Editing a minibinder against Methylobacterium TonB

The target is protein TonB from Methylobacterium, possibly one domain of it: MSSRLLTHGTVLLGLLLVPWPAQARTGVTPAVRNWLSALVTRIDAVDRTDRRGETRGAAGTVVVRVAIAPDGSVRQAEIESSSGSPGLDRRALRAVRGASPFKPPPAELLAETGVADLSVPVQFGP

The starting binder has 66 residues: SEEIRAELKRLAERYEYYVKNPNWGPANIIERAEVRRRFEEVAKRAGYELKNWREAREKARELLAQ

Predicted starting complex, target first:
């Protein structure tokens, strides 16, 4: 298990408890952190306004594999880890796809493959 | 080869760690995806034909059971 200091994977969005000069070396810059925060917030907002309602009140976490293009559009979204509920899984995919387009990803996330490839947790209830 | 198989086992262990310890900070959102992508790449070089992540996870579990 890596030290929390080494990871400085300060693991929550926006949570860097100490100013470290090497934060740019941890693989998560402020630009990336802010972009991810906005992404999660937008998905949640889209889900809250979804009028389909078929799984309202259910609880669980769906991990969605998401590929986001340089213009912010969703190129691919699929279930990486199911909540165990097909209804929640469909709801999560709908929220992710309905949130397209996102703000353009920071260039750091595009360097390897030309898309921002993410494992996004979509959490429901209570 | 034995080297490739060992690398696949290491990647499988890292991925299953994220599954068992779902701490969803920004690094984990990116790192989990990177581990998944690397597993898929190394598995392809090893000659495994894995059609989707579900099949890849099944292979990862088989490797860890050894």

All structures here are computer models, and every effect on binding is predicted from them rather than measured.

The first mutant pairs W24M with R37I. The binder's loop residue W24 rests on target V63 and P121, while R37, in helix 2, forms salt bridges with target E112 and D117 and touches T113. The pair is predicted to be strongly deleterious. No reliable bound arrangement emerges, so neither new contacts nor separate blame can be assigned.

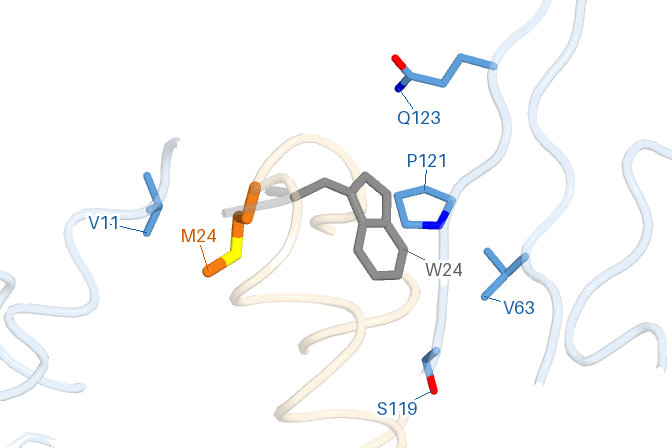
W24M laid onto the earlier pose near target V63, S119 and P121, with the old side chain gray, the new one orange and target residues blue. The close-ups each come from a single predicted structure, whose polar contacts are dashed; the description keeps to bonds found in a majority of the models.

R36M replaces a helix 2 arginine that pairs with target E80 and D117, hydrogen-bonds to S119 and lies against the like-charged R65. This mutant is a much poorer predicted binder. The methionine holds no lasting contact, the binder shifts, and its E40 loses a salt bridge to target R65. The arginine's polar network probably anchors the helix in a way that a nonpolar side chain cannot.

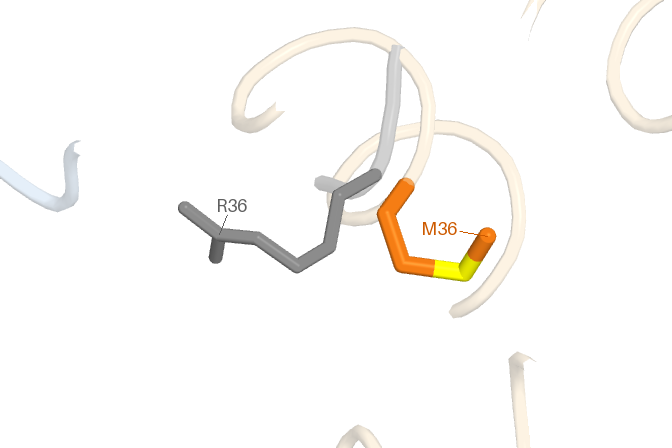
R36M, with the old binder laid onto the new pose and no target residue near enough to draw.

Also in helix 2, I29M changes a residue that touches target L118 and P121 and makes a backbone hydrogen bond with S119. The edit is predicted to be beneficial, giving a new running best. Methionine keeps the hydrogen bond and P121, and trades L118 for L36, V40 and V120. Its longer, flexible chain likely reaches further into this hydrophobic patch.

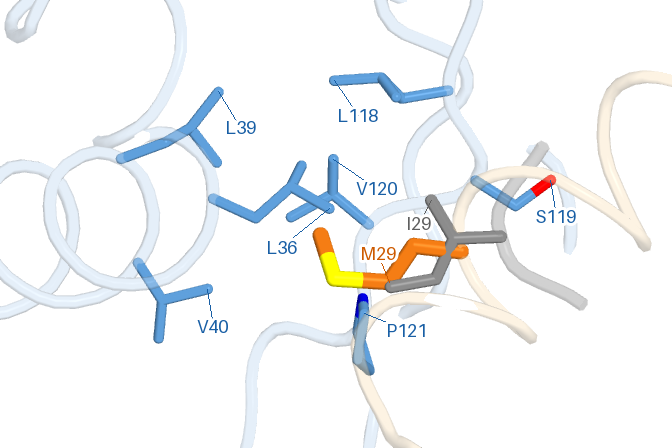
I29M among target L36, V40, L118, V120 and P121.

Next is R32H, where the helix 2 arginine lies on target V63 and S119, pairs with E80 and hydrogen-bonds to S81. The result is a better predicted binder, which becomes the running best. Histidine hydrogen-bonds to target E80 and S119. The pose shifts, costing M29 its backbone bond but bringing binder V19 onto target E80 and binder P22 onto V63 and P121. The compact ring may let these neighbors settle closer.

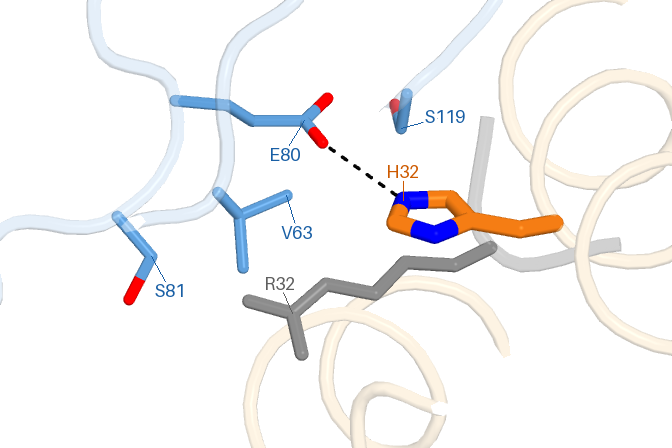
R32H beside target V63, E80, S81 and S119.

A27S alters a helix 2 alanine that only grazes target V28. It is predicted to be neutral and is not kept. Serine grazes V28 too. Binder R14, V35 and R38 lose touch with target W20, which suggests those contacts matter little.

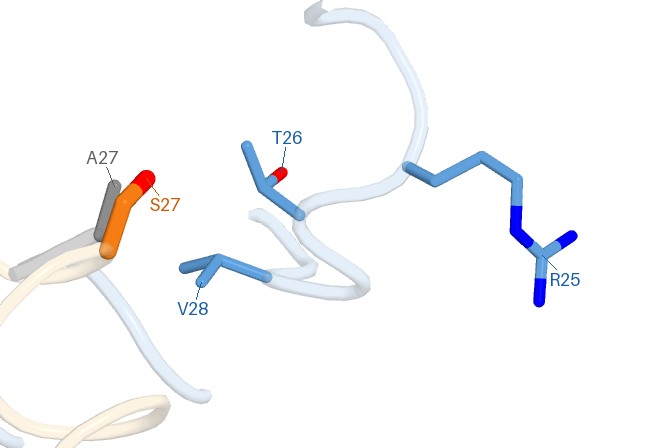
A27S near target R25, T26 and V28.

V35N and E40Q come together in helix 2, where V35 touches target W20 and E40 pairs with target R65. The predicted effect is strongly deleterious. Neither amide keeps a steady contact, and the binder moves, drawing its V19 off target E80 and its P22 off P121. The lost salt bridge is a plausible cause, though the edits are not separated.

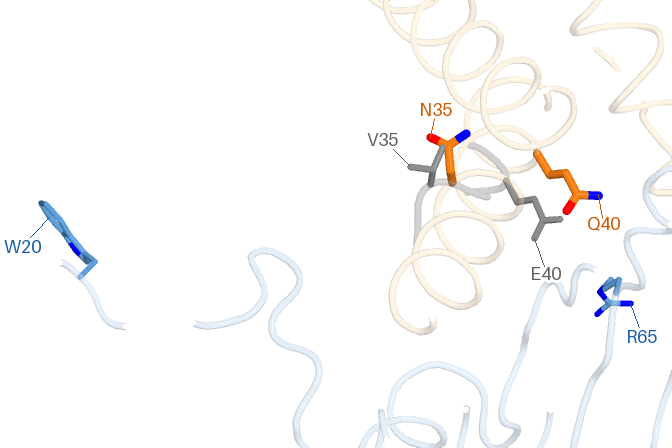
V35N and E40Q with target W20 and R65.

In helix 3, W53D replaces a tryptophan spread across target R65, V66, A67, Q76, A77 and E78. A far poorer predicted binder results. Aspartate pairs with R65 but sits close to the acidic E78 and E80. One new charge pair apparently cannot repay both that repulsion and the loss of a broad aromatic surface.

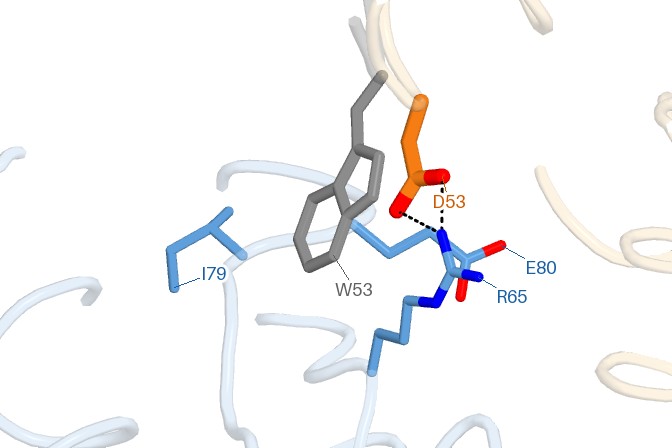
W53D near target R65, I79 and E80, with the old binder laid onto the new pose.

The next mutant combines A33G and R54L. A33, in helix 2, rests on target L118, and R54, in helix 3, brushes target E78. Together the edits are predicted to be highly deleterious. Glycine only skims target S119, leucine makes no steady contact, and binder H32 loses its bond to S119. Glycine may both remove packing and loosen the helix, but R54L could also contribute.

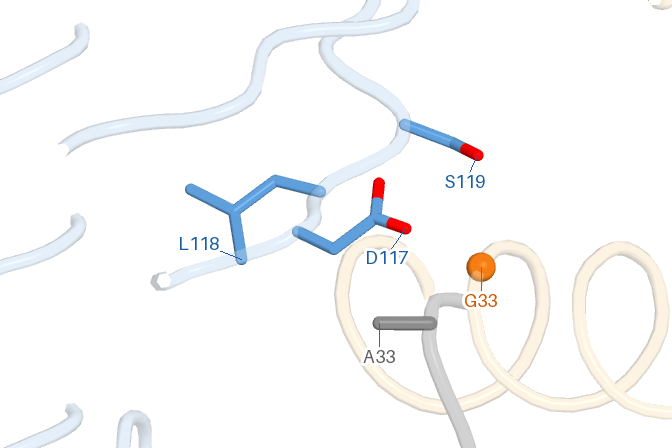
A33G beside target D117, L118 and S119.

E13P changes a helix 1 residue with no steady target contact, and its partner A27N changes the alanine grazing target V28. This is a poorer predicted binder. Proline makes no lasting contact either, and asparagine just brushes target A24 and V28. The contacts explain little, though proline could be disrupting the helix.

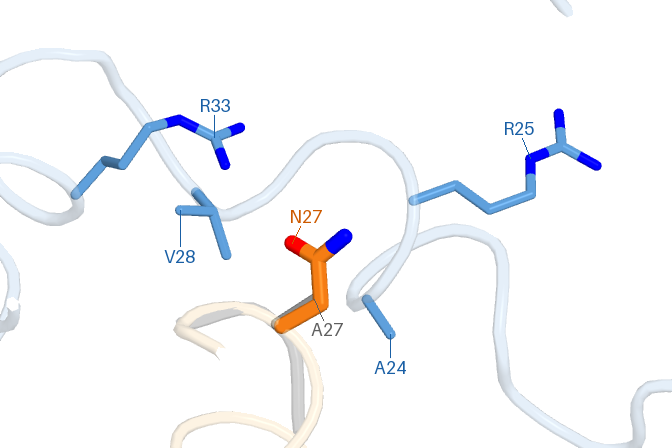
A27N near target A24, R25, V28 and R33.

Y17F is joined by R37Q. Y17, in helix 1, has no regular partner on the target, whereas R37 now pairs with target E112. The mutant is predicted to bind far more poorly than the running best. Neither new residue holds a contact, and binder W53 slips off target V66 and A67. Both mutants lacking R37 fare badly, hinting that its charge matters, but each carries another edit.

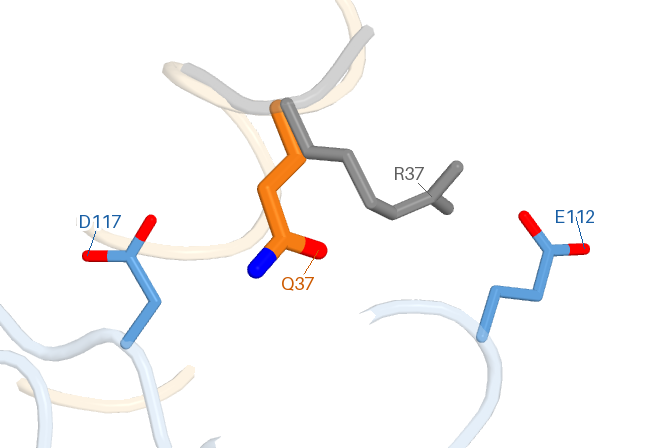
R37Q with target E112 and D117.

E13R reverses the charge at a helix 1 position that has no steady target contact. The edit is neutral in the prediction and is set aside. Arginine finds no partner either, so charge here seems unimportant. The contacts with target W20 again vanish without apparent cost.

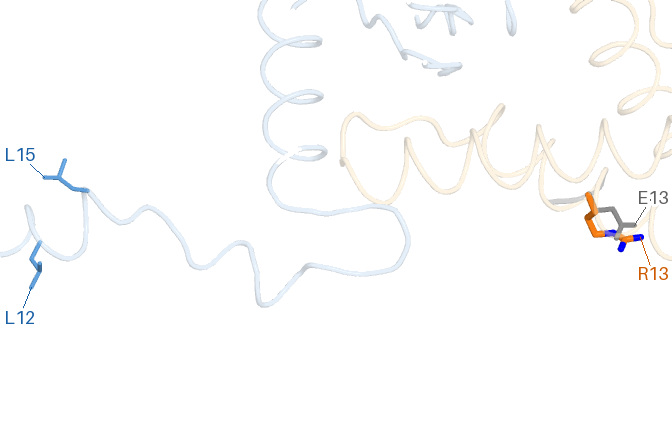
E13R near target L12 and L15.

P22A replaces the loop proline seated on target T61, V63 and P121. The prediction is strongly deleterious. Alanine keeps none of these contacts. The ring probably supplies both a snug nonpolar surface and the stiffness that positions the loop.

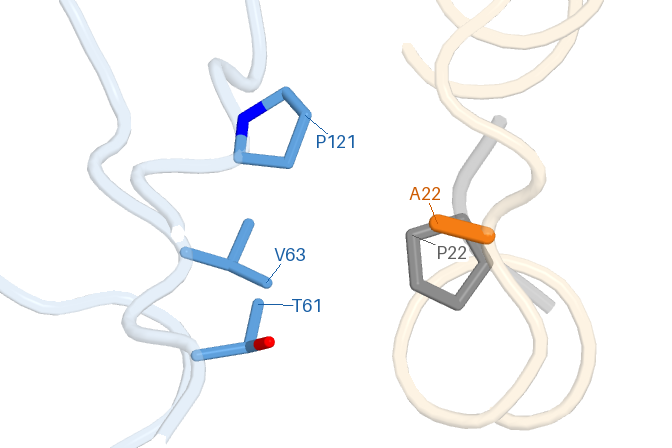
P22A facing target T61, V63 and P121.

E13I and W53Q change the noncontacting glutamate and the tryptophan covering the target strands around R65 and E78. The outcome is a much poorer predicted binder. Isoleucine has no steady contact, while glutamine hydrogen-bonds to target R65 and touches E78 and E80 but leaves V66, A67, Q76 and A77. Given W53D, the missing ring is the likelier cause, since glutamine adds no charge repulsion.

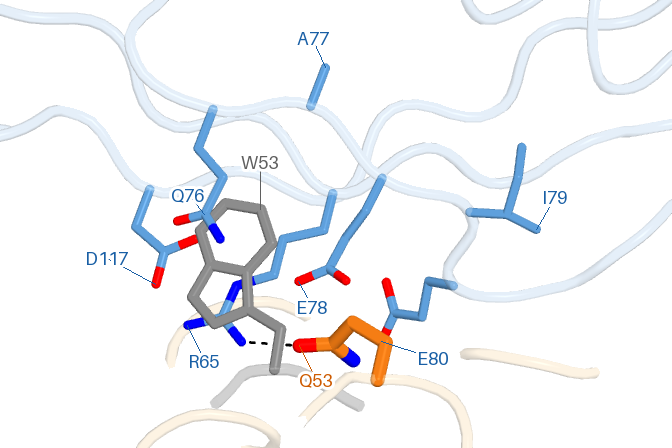
W53Q among target R65, Q76, A77, E78 and E80.

W24S is paired with A56T. The loop tryptophan now lies on target V40 and P121, and A56, in helix 3, has no steady contact. The pair is predicted to be beneficial and becomes the running best. Serine retains both contacts, and threonine lightly touches target R65. Binder P26 gains target L36, and binder R57 reaches target E80. A smaller residue at 24 may ease the fit, but neither edit can be credited alone.

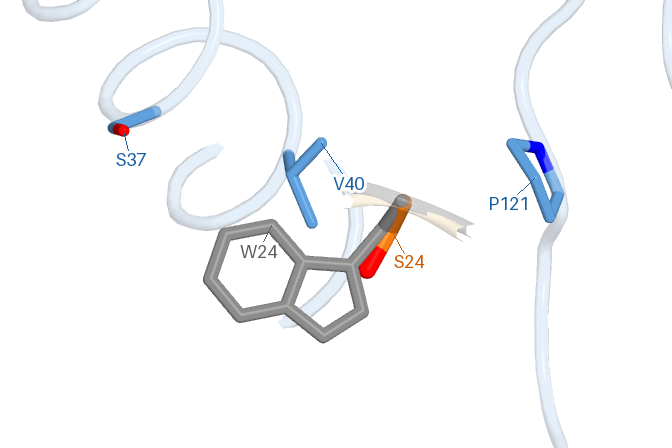
W24S beside target S37, V40 and P121.

Y15L comes with E31D. Y15, in helix 1, leans on target E80 and hydrogen-bonds to it, while E31, in helix 2, has no lasting contact. This combination is predicted to be very deleterious. Leucine scarcely reaches E80, aspartate finds no partner, and a shift in pose pulls binder V19 and P22 from their contacts. Losing the tyrosine's hydrogen bond may be responsible, although aspartate also favors helices less than glutamate does.

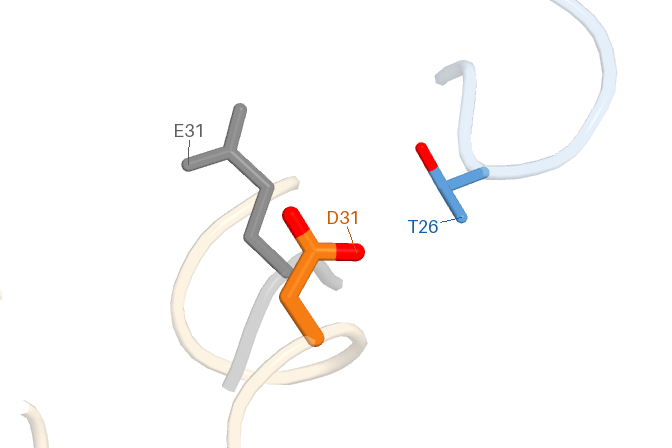
E31D near target T26.

V19I enlarges a helix 1 residue resting on target E80. Predicted binding is essentially unchanged, and the running best stays. Isoleucine touches both E80 and S81, so the extra methyl group seems to fit without adding much.

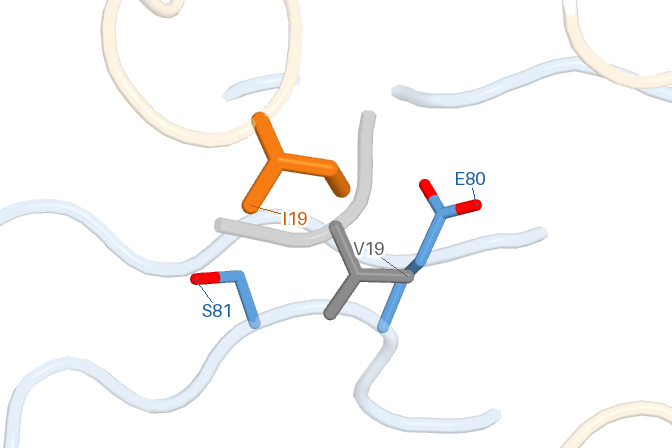
V19I next to target E80 and S81.

The overall best carries W24S, I29M, R32H and A56T. It is a far better predicted binder than the start, and its interface is modelled with confidence.

Its sequence is: SEEIRAELKRLAERYEYYVKNPNSGPANMIEHAEVRRRFEEVAKRAGYELKNWRETREKARELLAQ

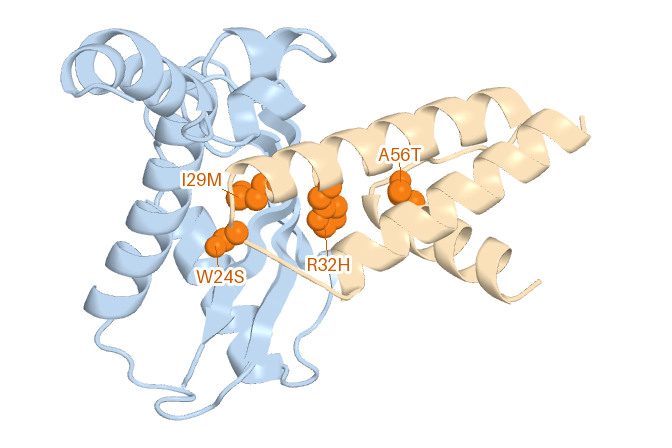
The final complex, with the target pale blue, the binder pale orange and the side chains that differ from the start as orange spheres.

The predictions favor a binder that joins nonpolar packing to a polar network. For packing, they favor proline at binder position 22 against target T61, V63 and P121, methionine at 29 against V40 and V120, and tryptophan at 53 across the strands bearing R65 and E78. Binder P26 and I30 add cover around target L36. For the network, they favor histidine at 32, bonding to target E80 and S119, and arginine at 36, reaching E80, D117 and S119.

Evidence from paired edits, which is less certain, supports keeping binder Y15 at target E80, A33 at L118, R37 at E112 and E40 at R65, and adopting S24 together with T56. Arginine at 13, isoleucine at 19 and serine at 27 are tolerated, and contact with target W20 appears dispensable. The predictions argue against trading the rings at 22 and 53 for smaller side chains, making position 36 nonpolar and, more tentatively, putting proline or glycine inside the helices.